Client: The target is a DUF3775 domain-containing protein from Robiginitomaculum sp.

Target sequence: MVNMEISPDLVNAIIEHAHAFDVKEAETDPDSGSNPTDDGDLDVLQDTPGDLTGADLRAVIEALNVDQAAELVALMWIGRGEYDGQEWAHAVKRARERATGPTSRYLMGVPMLGDYLQDGLQAVLDAGVRDDA

Starting antibody Fv: VH: EVQLQESGPSLVKPSQTLSLTCSVTGDSVTNASWSWIRKFPGNKLEYMGYIDLDENTEYHPSLKSRISITRDTSKNQYYLQLNSVTTEDTATYYCARRSLDYWGQGTSVTVSS VL: DIVLTQSPATLSVTPGDSVSLSCRASQSIDNLLHWYQQKSHESPRLLIKYANQLHSGIPSRFSGSGSGTDFTLSINSVETEDFGMYFCQQSSSDIYTFGGGTKLEIK

The predicted pose of the binder on its target:
């Protein structure tokens, strides 16, 4: 059973923001240790004056309700191979259980976030939704 | 192709710590989550736990007080540590990718005086 | 814990027979049920994933069906290489559980 609270259009918008943020982060030394809250220099990796990619991405993620935020985390986990797309419901349940801090801080500390979200969305649609609508 | 190989002692005394190594080849240990499973005499399989890409761990509730799973990216290995073993921990131990599509060959561990 | 109960414990057959092995979950696990074969002195080998998806390299005489709580592994025309242990495993929880196994042996 696959049921997404977050719309694919919203996910694609987030992917666009994440890709833009990933390019900016690649100009620095991103840290992706074992705990996203311990990713040291995320604040140092912030927006250049006049470039709002980090603030834009944060704002979009922070506008999500709790269910959508858990689904976004699950998409990232599926995209990086932690779960298979056919494990959507389980990954979402786990994301709710592990939510201990702001989703935006966690996800913005993930290198290549945009690519993972894109791969995760595709995997879920391929495996669980089965509708093409 | 991903390959996994367990190594460690085959005999451990009660109350000691069992330490096993899984060497991973064909992929980076940072690209997946990795598991330890054991098979008791009598063909009972028990999933012991895993370490994920962020080095977070989840353990079987009955083992949580004495198990540790860690990894070393520079050696491309991950490890099982099981403290305070008893004869009930005698088993064949497997490392495996979390999706359980690739397994090591298994290593037999006997806990005996 | 999600308990997986496999039946029968032992199944004695002649090569060429078709057989079905049962796995019952103590609660719904949707399609998050996987089947493994383990021969003596070997590691488990993934046969079927997500209840009914044949794993790469596994002969088509193996198939799986079911959802929710009741699952079946079928072997159409058992071959001599198929004898051994068969386990089901659920991935609905983070800590997976396995069934007790079915031994497929020559009659």
């Amino acid at each position: 059973m696959v049921n997404m609270e977050i719309s694919p259009d919203l996910v694609n918008a987030i992917i666009e923001h994440a890709h833009a943020f990933d390019v900016k982060e690649a100009e620095t030394d991103p840290d992706s240790g074992s705990n996203p809250t311990d990713d040291g220099d995320l604040d140092v990796l912030q927006d250049t004056p006049g470039d709002l990619t980090g603030a834009d991405l944060r704002a979009v993620i922070e506008a999500l309700n709790v269910d959508q935020a858990a689904e976004l985390v699950a998409l990232m986990w599926i995209g990086r191979g932690e779960y298979d797309g056919q494990e959507w419901a389980h990954a979402v349940k786990r994301a709710r259980e592990r939510a201990t801090g702001p989703t935006s801080r966690y996800l913005m500390g993930v290198p290549m976030l945009g690519d993972y979200l894109q791969d995760g969305l595709q995997a879920v649609l391929d495996a669980g939704v089965r509708d093409d609508a | 192709e991903v390959q996994l190989q367990e190594s460690g002692p085959s005999l451990v005394k009660p109350s000691q710590t069992l330490s096993l190594t899984c060497s991973v080849t064909g992929d980076s240990v940072t690209n997946a989550s990795w598991s330890w499973i054991r098979k008791f005499p009598g063909n009972k399989l028990e999933y012991m736990g895993y370490i994920d890409l962020d080095e977070n761990t989840e353990y079987h509730p009955s083992l949580k007080s004495r198990i540790s799973i860690t990894r070393d990216t520079s050696k491309n290995q991950y490890y099982l540590q099981l403290n305070s073993v008893t004869t009930e921990d005698t088993a064949t131990y497997y490392c495996a990718r979390r999706s359980l599509d690739y397994w090591g060959q298994g290593t037999s561990v006997t806990v005996s005086s | 814990d999600i308990v997986l109960t496999q039946s029968p414990a032992t199944l004695s057959v002649t090569p060429g027979d078709s057989v079905s092995l049962s796995c019952r979950a103590s609660q719904s696990i949707d399609n998050l049920l996987h089947w493994y074969q383990q021969k003596s002195h070997e590691s488990p080998r993934l046969l079927i994933k997500y209840a009914n998806q044949l794993h790469s390299g596994i002969p088509s005489r193996f198939s799986g069906s079911g959802s929710g709580t009741d699952f079946t592994l079928s072997i159409n025309s058992v071959e001599t290489e198929d004898f051994g242990m068969y386990f089901c495993q659920q991935s609905s929880s983070d800590i997976y559980t396995f069934g007790g196994g079915t031994k497929l042996e020559i009659k």

Consultant: Every structure and outcome here is predicted by a model, and none is measured.

Client: Numbering each chain sequentially, with H: and L: for the antibody's heavy and light chains and no prefix for the target, what does L:S91E do?

Consultant: Predicted affinity decreases sharply. L:S91, in CDR-L3, only grazes E87 and H90. The variant has no reliable pose, so any explanation is an inference, but glutamate may be repelled by E87. The starting design remains the incumbent.

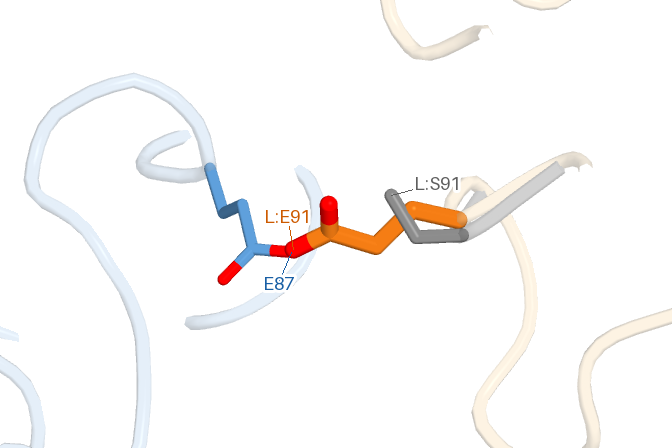
L:S91E near E87, overlaid on the earlier pose, with the old side chain gray, the new one orange and target residues blue. These views use one predicted model apiece and draw its polar contacts as dashes; the text goes by what most predictions agree on, which may be fewer bonds.

Client: What about L:S93L, in the same loop?

Consultant: The modelled interface deteriorates. Serine makes marginal contact with H90, and the leucine variant cannot be placed confidently. A bulkier, nonpolar side chain may not suit this position.

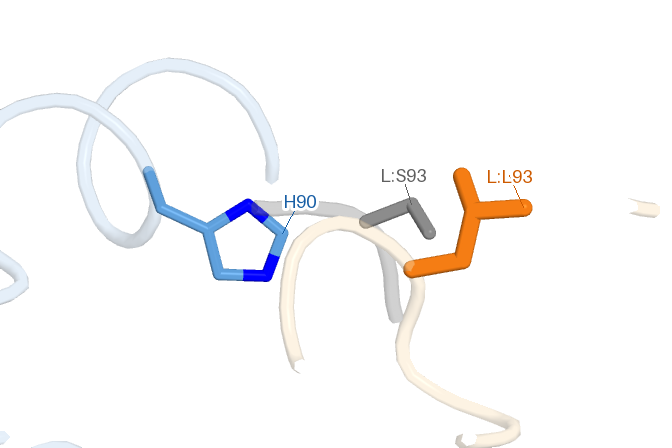
L:S93L beside the target's H90.

Client: And L:Y50V, in CDR-L2?

Consultant: It is predicted to destabilize the complex greatly. The tyrosine lies against D84, Q86 and E87 in a target loop. Valine's contacts are uncertain, but it probably cannot cover that polar stretch as a broad ring with a hydroxyl can.

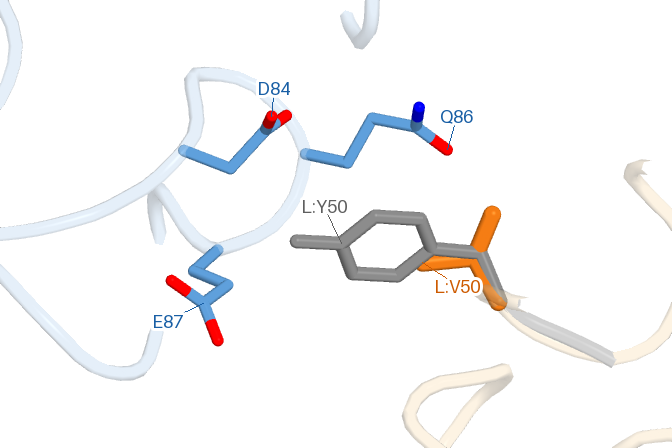
L:Y50V overlaid on the earlier pose, with D84, Q86 and E87.

Client: How does H:D52G fare together with L:S91Y?

Consultant: The pair is far inferior by the score. H:D52, in CDR-H2, forms a salt bridge with the target's R98, though it also sits against the like-charged E82. Glycine cannot make that bridge, and tyrosine may crowd the space near E87. No dependable pose emerges, and neither substitution can be blamed alone.

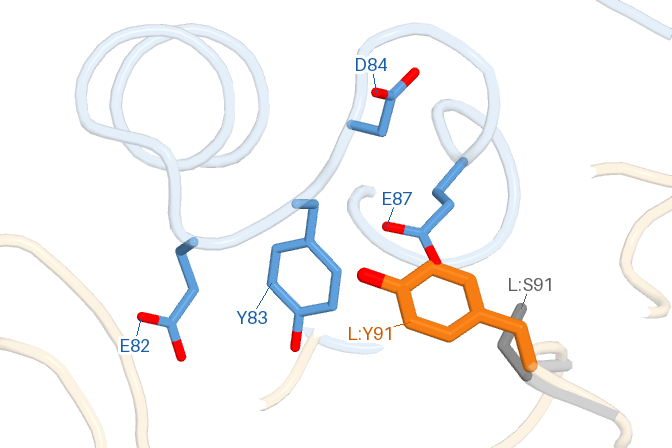
L:S91Y overlaid on the earlier pose, with E82, Y83, D84 and E87.

Client: What happens with L:Y50G plus L:S93T?

Consultant: Predicted affinity decreases steeply, and the pose is unresolved. Glycine removes the ring covering D84, Q86 and E87, while threonine adds a branch near H90. The earlier valine result suggests that losing the ring matters, but this round cannot separate the effects.

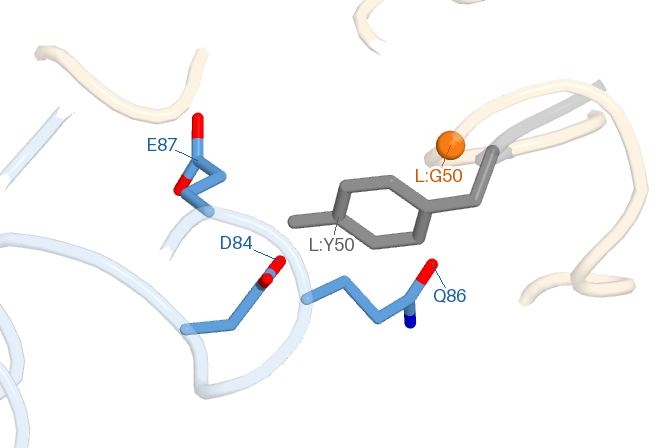
L:Y50G with the target's D84, Q86 and E87.

Client: And L:L32R, in CDR-L1?

Consultant: That is predicted to diminish binding. Leucine rests against E87. Arginine could in principle pair with that acid, but no trustworthy pose supports such a bridge. Compact packing may be worth more here than an opposite charge.

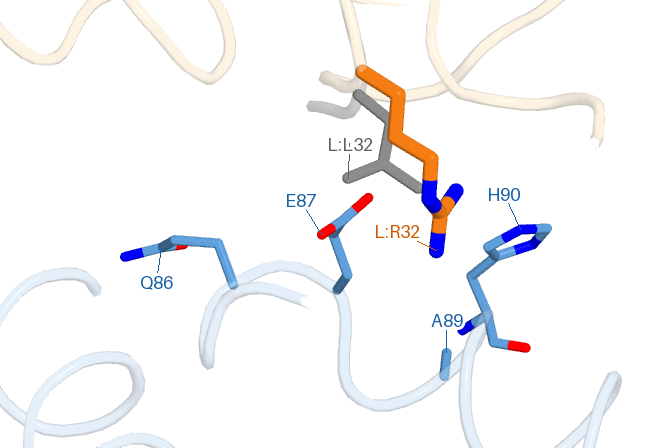
L:L32R with Q86, E87, A89 and H90.

Client: What does H:D52L do?

Consultant: The modelled interface deteriorates badly, leaving no clear pose. Leucine removes the charge next to E82 but also gives up the salt bridge to R98. I infer that the bridge outweighs the repulsion, or that a hydrophobic group sits poorly between these charges.

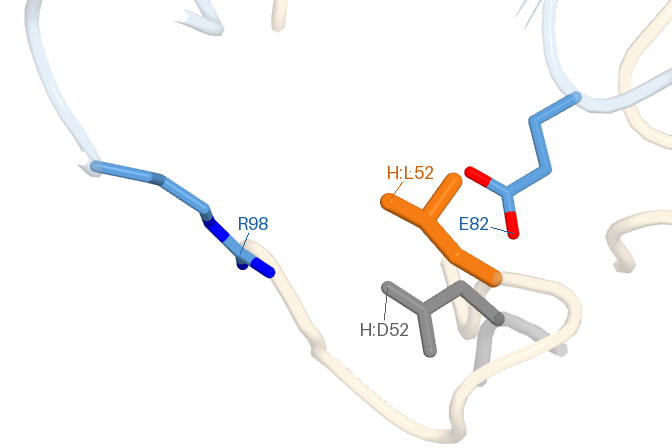
H:D52L with the target's E82 and R98.

Client: How about H:L53N with L:N31S?

Consultant: This variant is inferior by the score. H:L53 leans on R80 and E82, while L:N31 just brushes Q86. Asparagine may sacrifice the leucine's packing, but with paired substitutions and uncertain new contacts, the cause stays open.

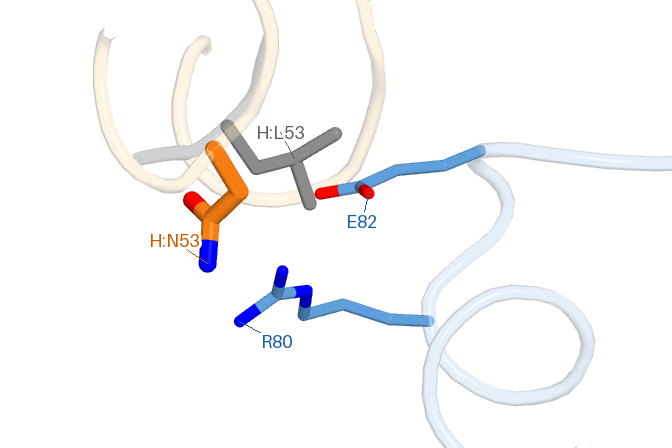
H:L53N beside R80 and E82.

Client: What comes of L:S93V?

Consultant: Predicted affinity decreases. As with leucine, the pose is uncertain, and serine's faint contact with H90 explains little. The loop may prefer a small polar residue. The starting design is still the incumbent.

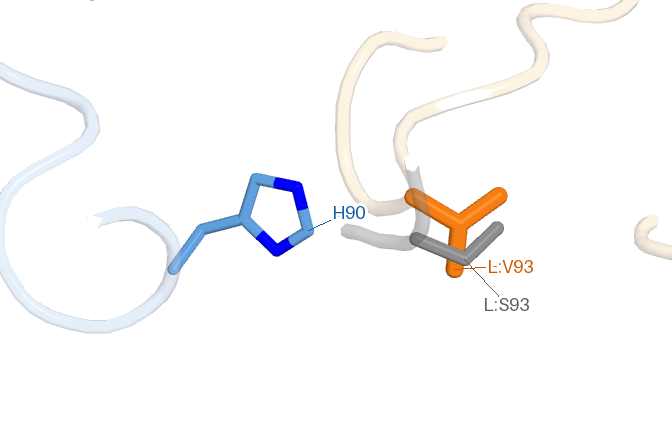
L:S93V beside the target's H90.

Client: And H:L53Q combined with H:S99K?

Consultant: The modelled interface improves, and both substitutions enter the incumbent. Glutamine keeps leucine's packing against R80 and adds a hydrogen bond to its backbone, though packing on E82 lapses. In CDR-H3, H:S99 has no consistent contact, whereas lysine just reaches G81 and D84, bringing positive charge toward an acidic loop. L:D94 also loses an unfavorable approach to E97. Neither substitution can take sole credit.

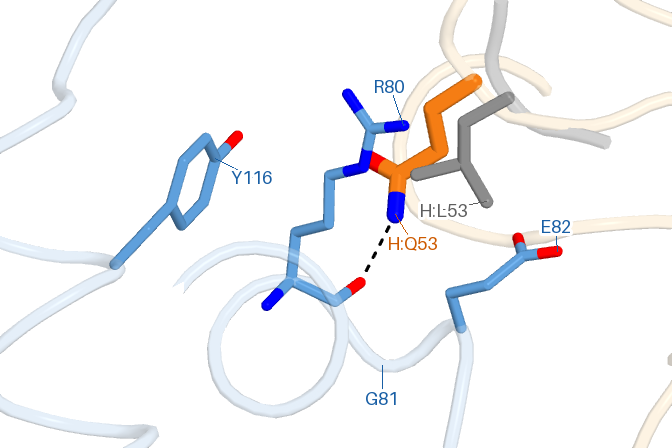
H:L53Q with R80, G81, E82 and Y116.

Client: What about H:Y50F, in CDR-H2?

Consultant: Predicted affinity is essentially unchanged, so the incumbent stays. This tyrosine only skims E82 and R98, and phenylalanine makes no lasting contact. The hydroxyl seems to contribute little.

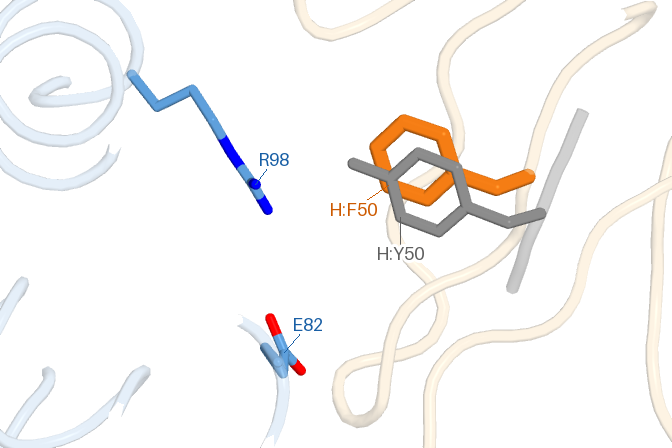
H:Y50F with the target's E82 and R98.

Client: How do H:S33D and L:S93H do together?

Consultant: They are predicted to destabilize the complex and are dropped. In CDR-H1, serine's hydrogen bond to E82 gives way to an aspartate pressed against that acid. Histidine, like the serine it replaces, hardly meets H90. H:Q53 gains packing on E82 and H:R98 a hydrogen bond to Y83, but repulsion plausibly outweighs these, although the aspartate's effect is not isolated.

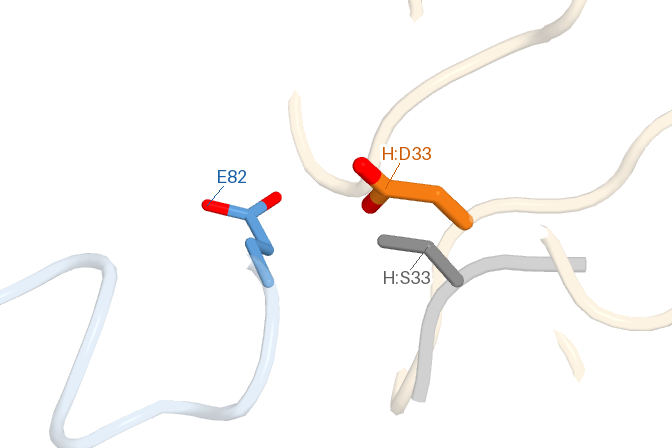
H:S33D beside the target's E82.

Client: And H:Y50E?

Consultant: It is about level by the score and is not retained. Glutamate swaps tyrosine's light contacts for a salt bridge with R94, while H:Q53 packs against E82 and H:R98 bonds to the E82 backbone. However, L:D94 loses its hydrogen bond to Y83 and its packing on R94, and H:E58 nears the like-charged E97. The gains and losses appear to cancel.

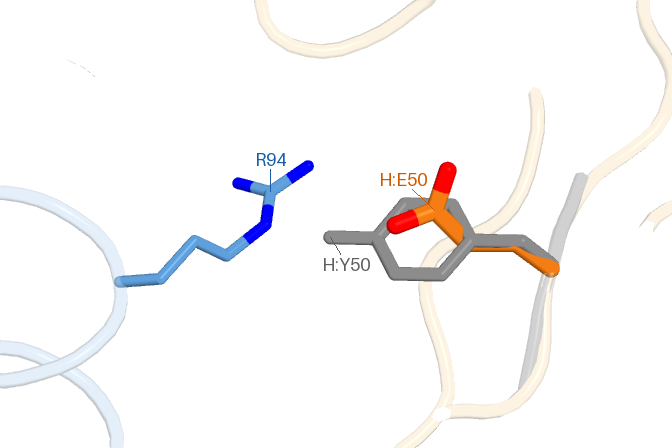
H:Y50E with R94, the old binder overlaid on the new pose.

Client: What does H:N56W do?

Consultant: It is predicted to boost binding, and it joins the incumbent. The CDR-H2 asparagine has no stable contact, whereas tryptophan lies against R98 on a target helix. A broad aromatic face suits arginine's flat, positive group, which may explain the gain.

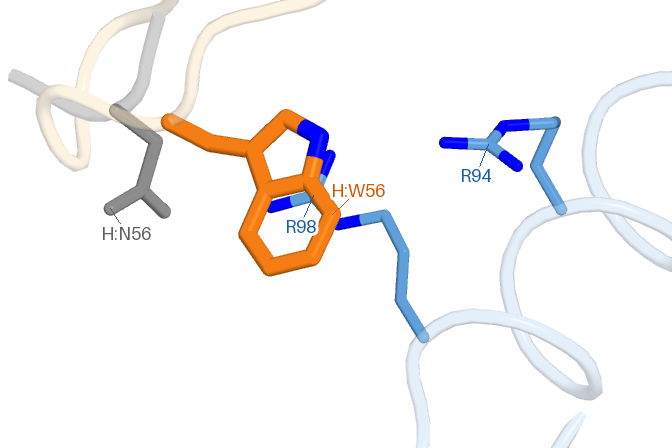
H:N56W with the target's R94 and R98.

Client: What about H:S33G?

Consultant: Predicted affinity increases greatly, making this the incumbent. By this round the serine only grazes E82, as does glycine, so the differences lie elsewhere. H:R98 gains a salt bridge with E82 and a hydrogen bond to Y83, and H:K99 bonds to the G81 backbone, while L:S91 loses a hydrogen bond to E87. Removing the side chain may let CDR-H3 settle against the target loop.

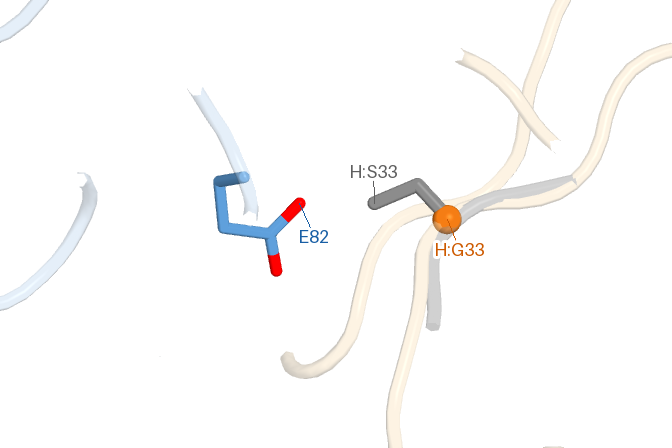
H:S33G beside the target's E82.

Client: Which design is best overall?

Consultant: The one carrying H:S33G, H:L53Q, H:N56W and H:S99K. It is far superior to the start by the score, and its interface is confidently modelled.

Final sequence: VH: EVQLQESGPSLVKPSQTLSLTCSVTGDSVTNAGWSWIRKFPGNKLEYMGYIDQDEWTEYHPSLKSRISITRDTSKNQYYLQLNSVTTEDTATYYCARRKLDYWGQGTSVTVSS VL: DIVLTQSPATLSVTPGDSVSLSCRASQSIDNLLHWYQQKSHESPRLLIKYANQLHSGIPSRFSGSGSGTDFTLSINSVETEDFGMYFCQQSSSDIYTFGGGTKLEIK

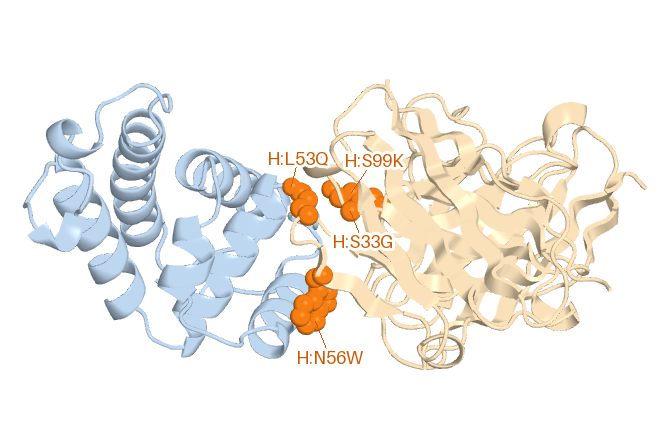
The whole final complex, with the target pale blue, the binder pale orange and side chains that differ from the start as orange spheres.

Client: So what does this target want from a binder?

Consultant: The predictions favor matching its basic and acidic surfaces separately. The helical arginines take acidic partners: H:D52 pairs with R98, H:D54 with R80 and R98, and H:E58 and L:D94 with R94. H:W56 adds an aromatic face against R98, while H:Q53 offers a neutral amide that bonds to the R80 backbone and to E82.

The acidic loop takes long, basic side chains, with H:R98 meeting E82 and H:K99 meeting D84, apparently helped by the room H:G33 leaves. It also favors the ring of L:Y50 across D84, Q86 and E87. Hydrogen bonds from L:Q53 to Q86 and from the L:S92 backbone to H90 extend the interface.

The predictions argue against shrinking L:Y50, removing the acid at H:D52, replacing L:L32 with arginine or putting larger hydrophobic residues at L:S93. They also disfavor an acid at L:S91 and, less certainly, at heavy position 33. A new salt bridge need not help, as H:Y50E shows, so judge each substitution by what happens across the whole modelled interface.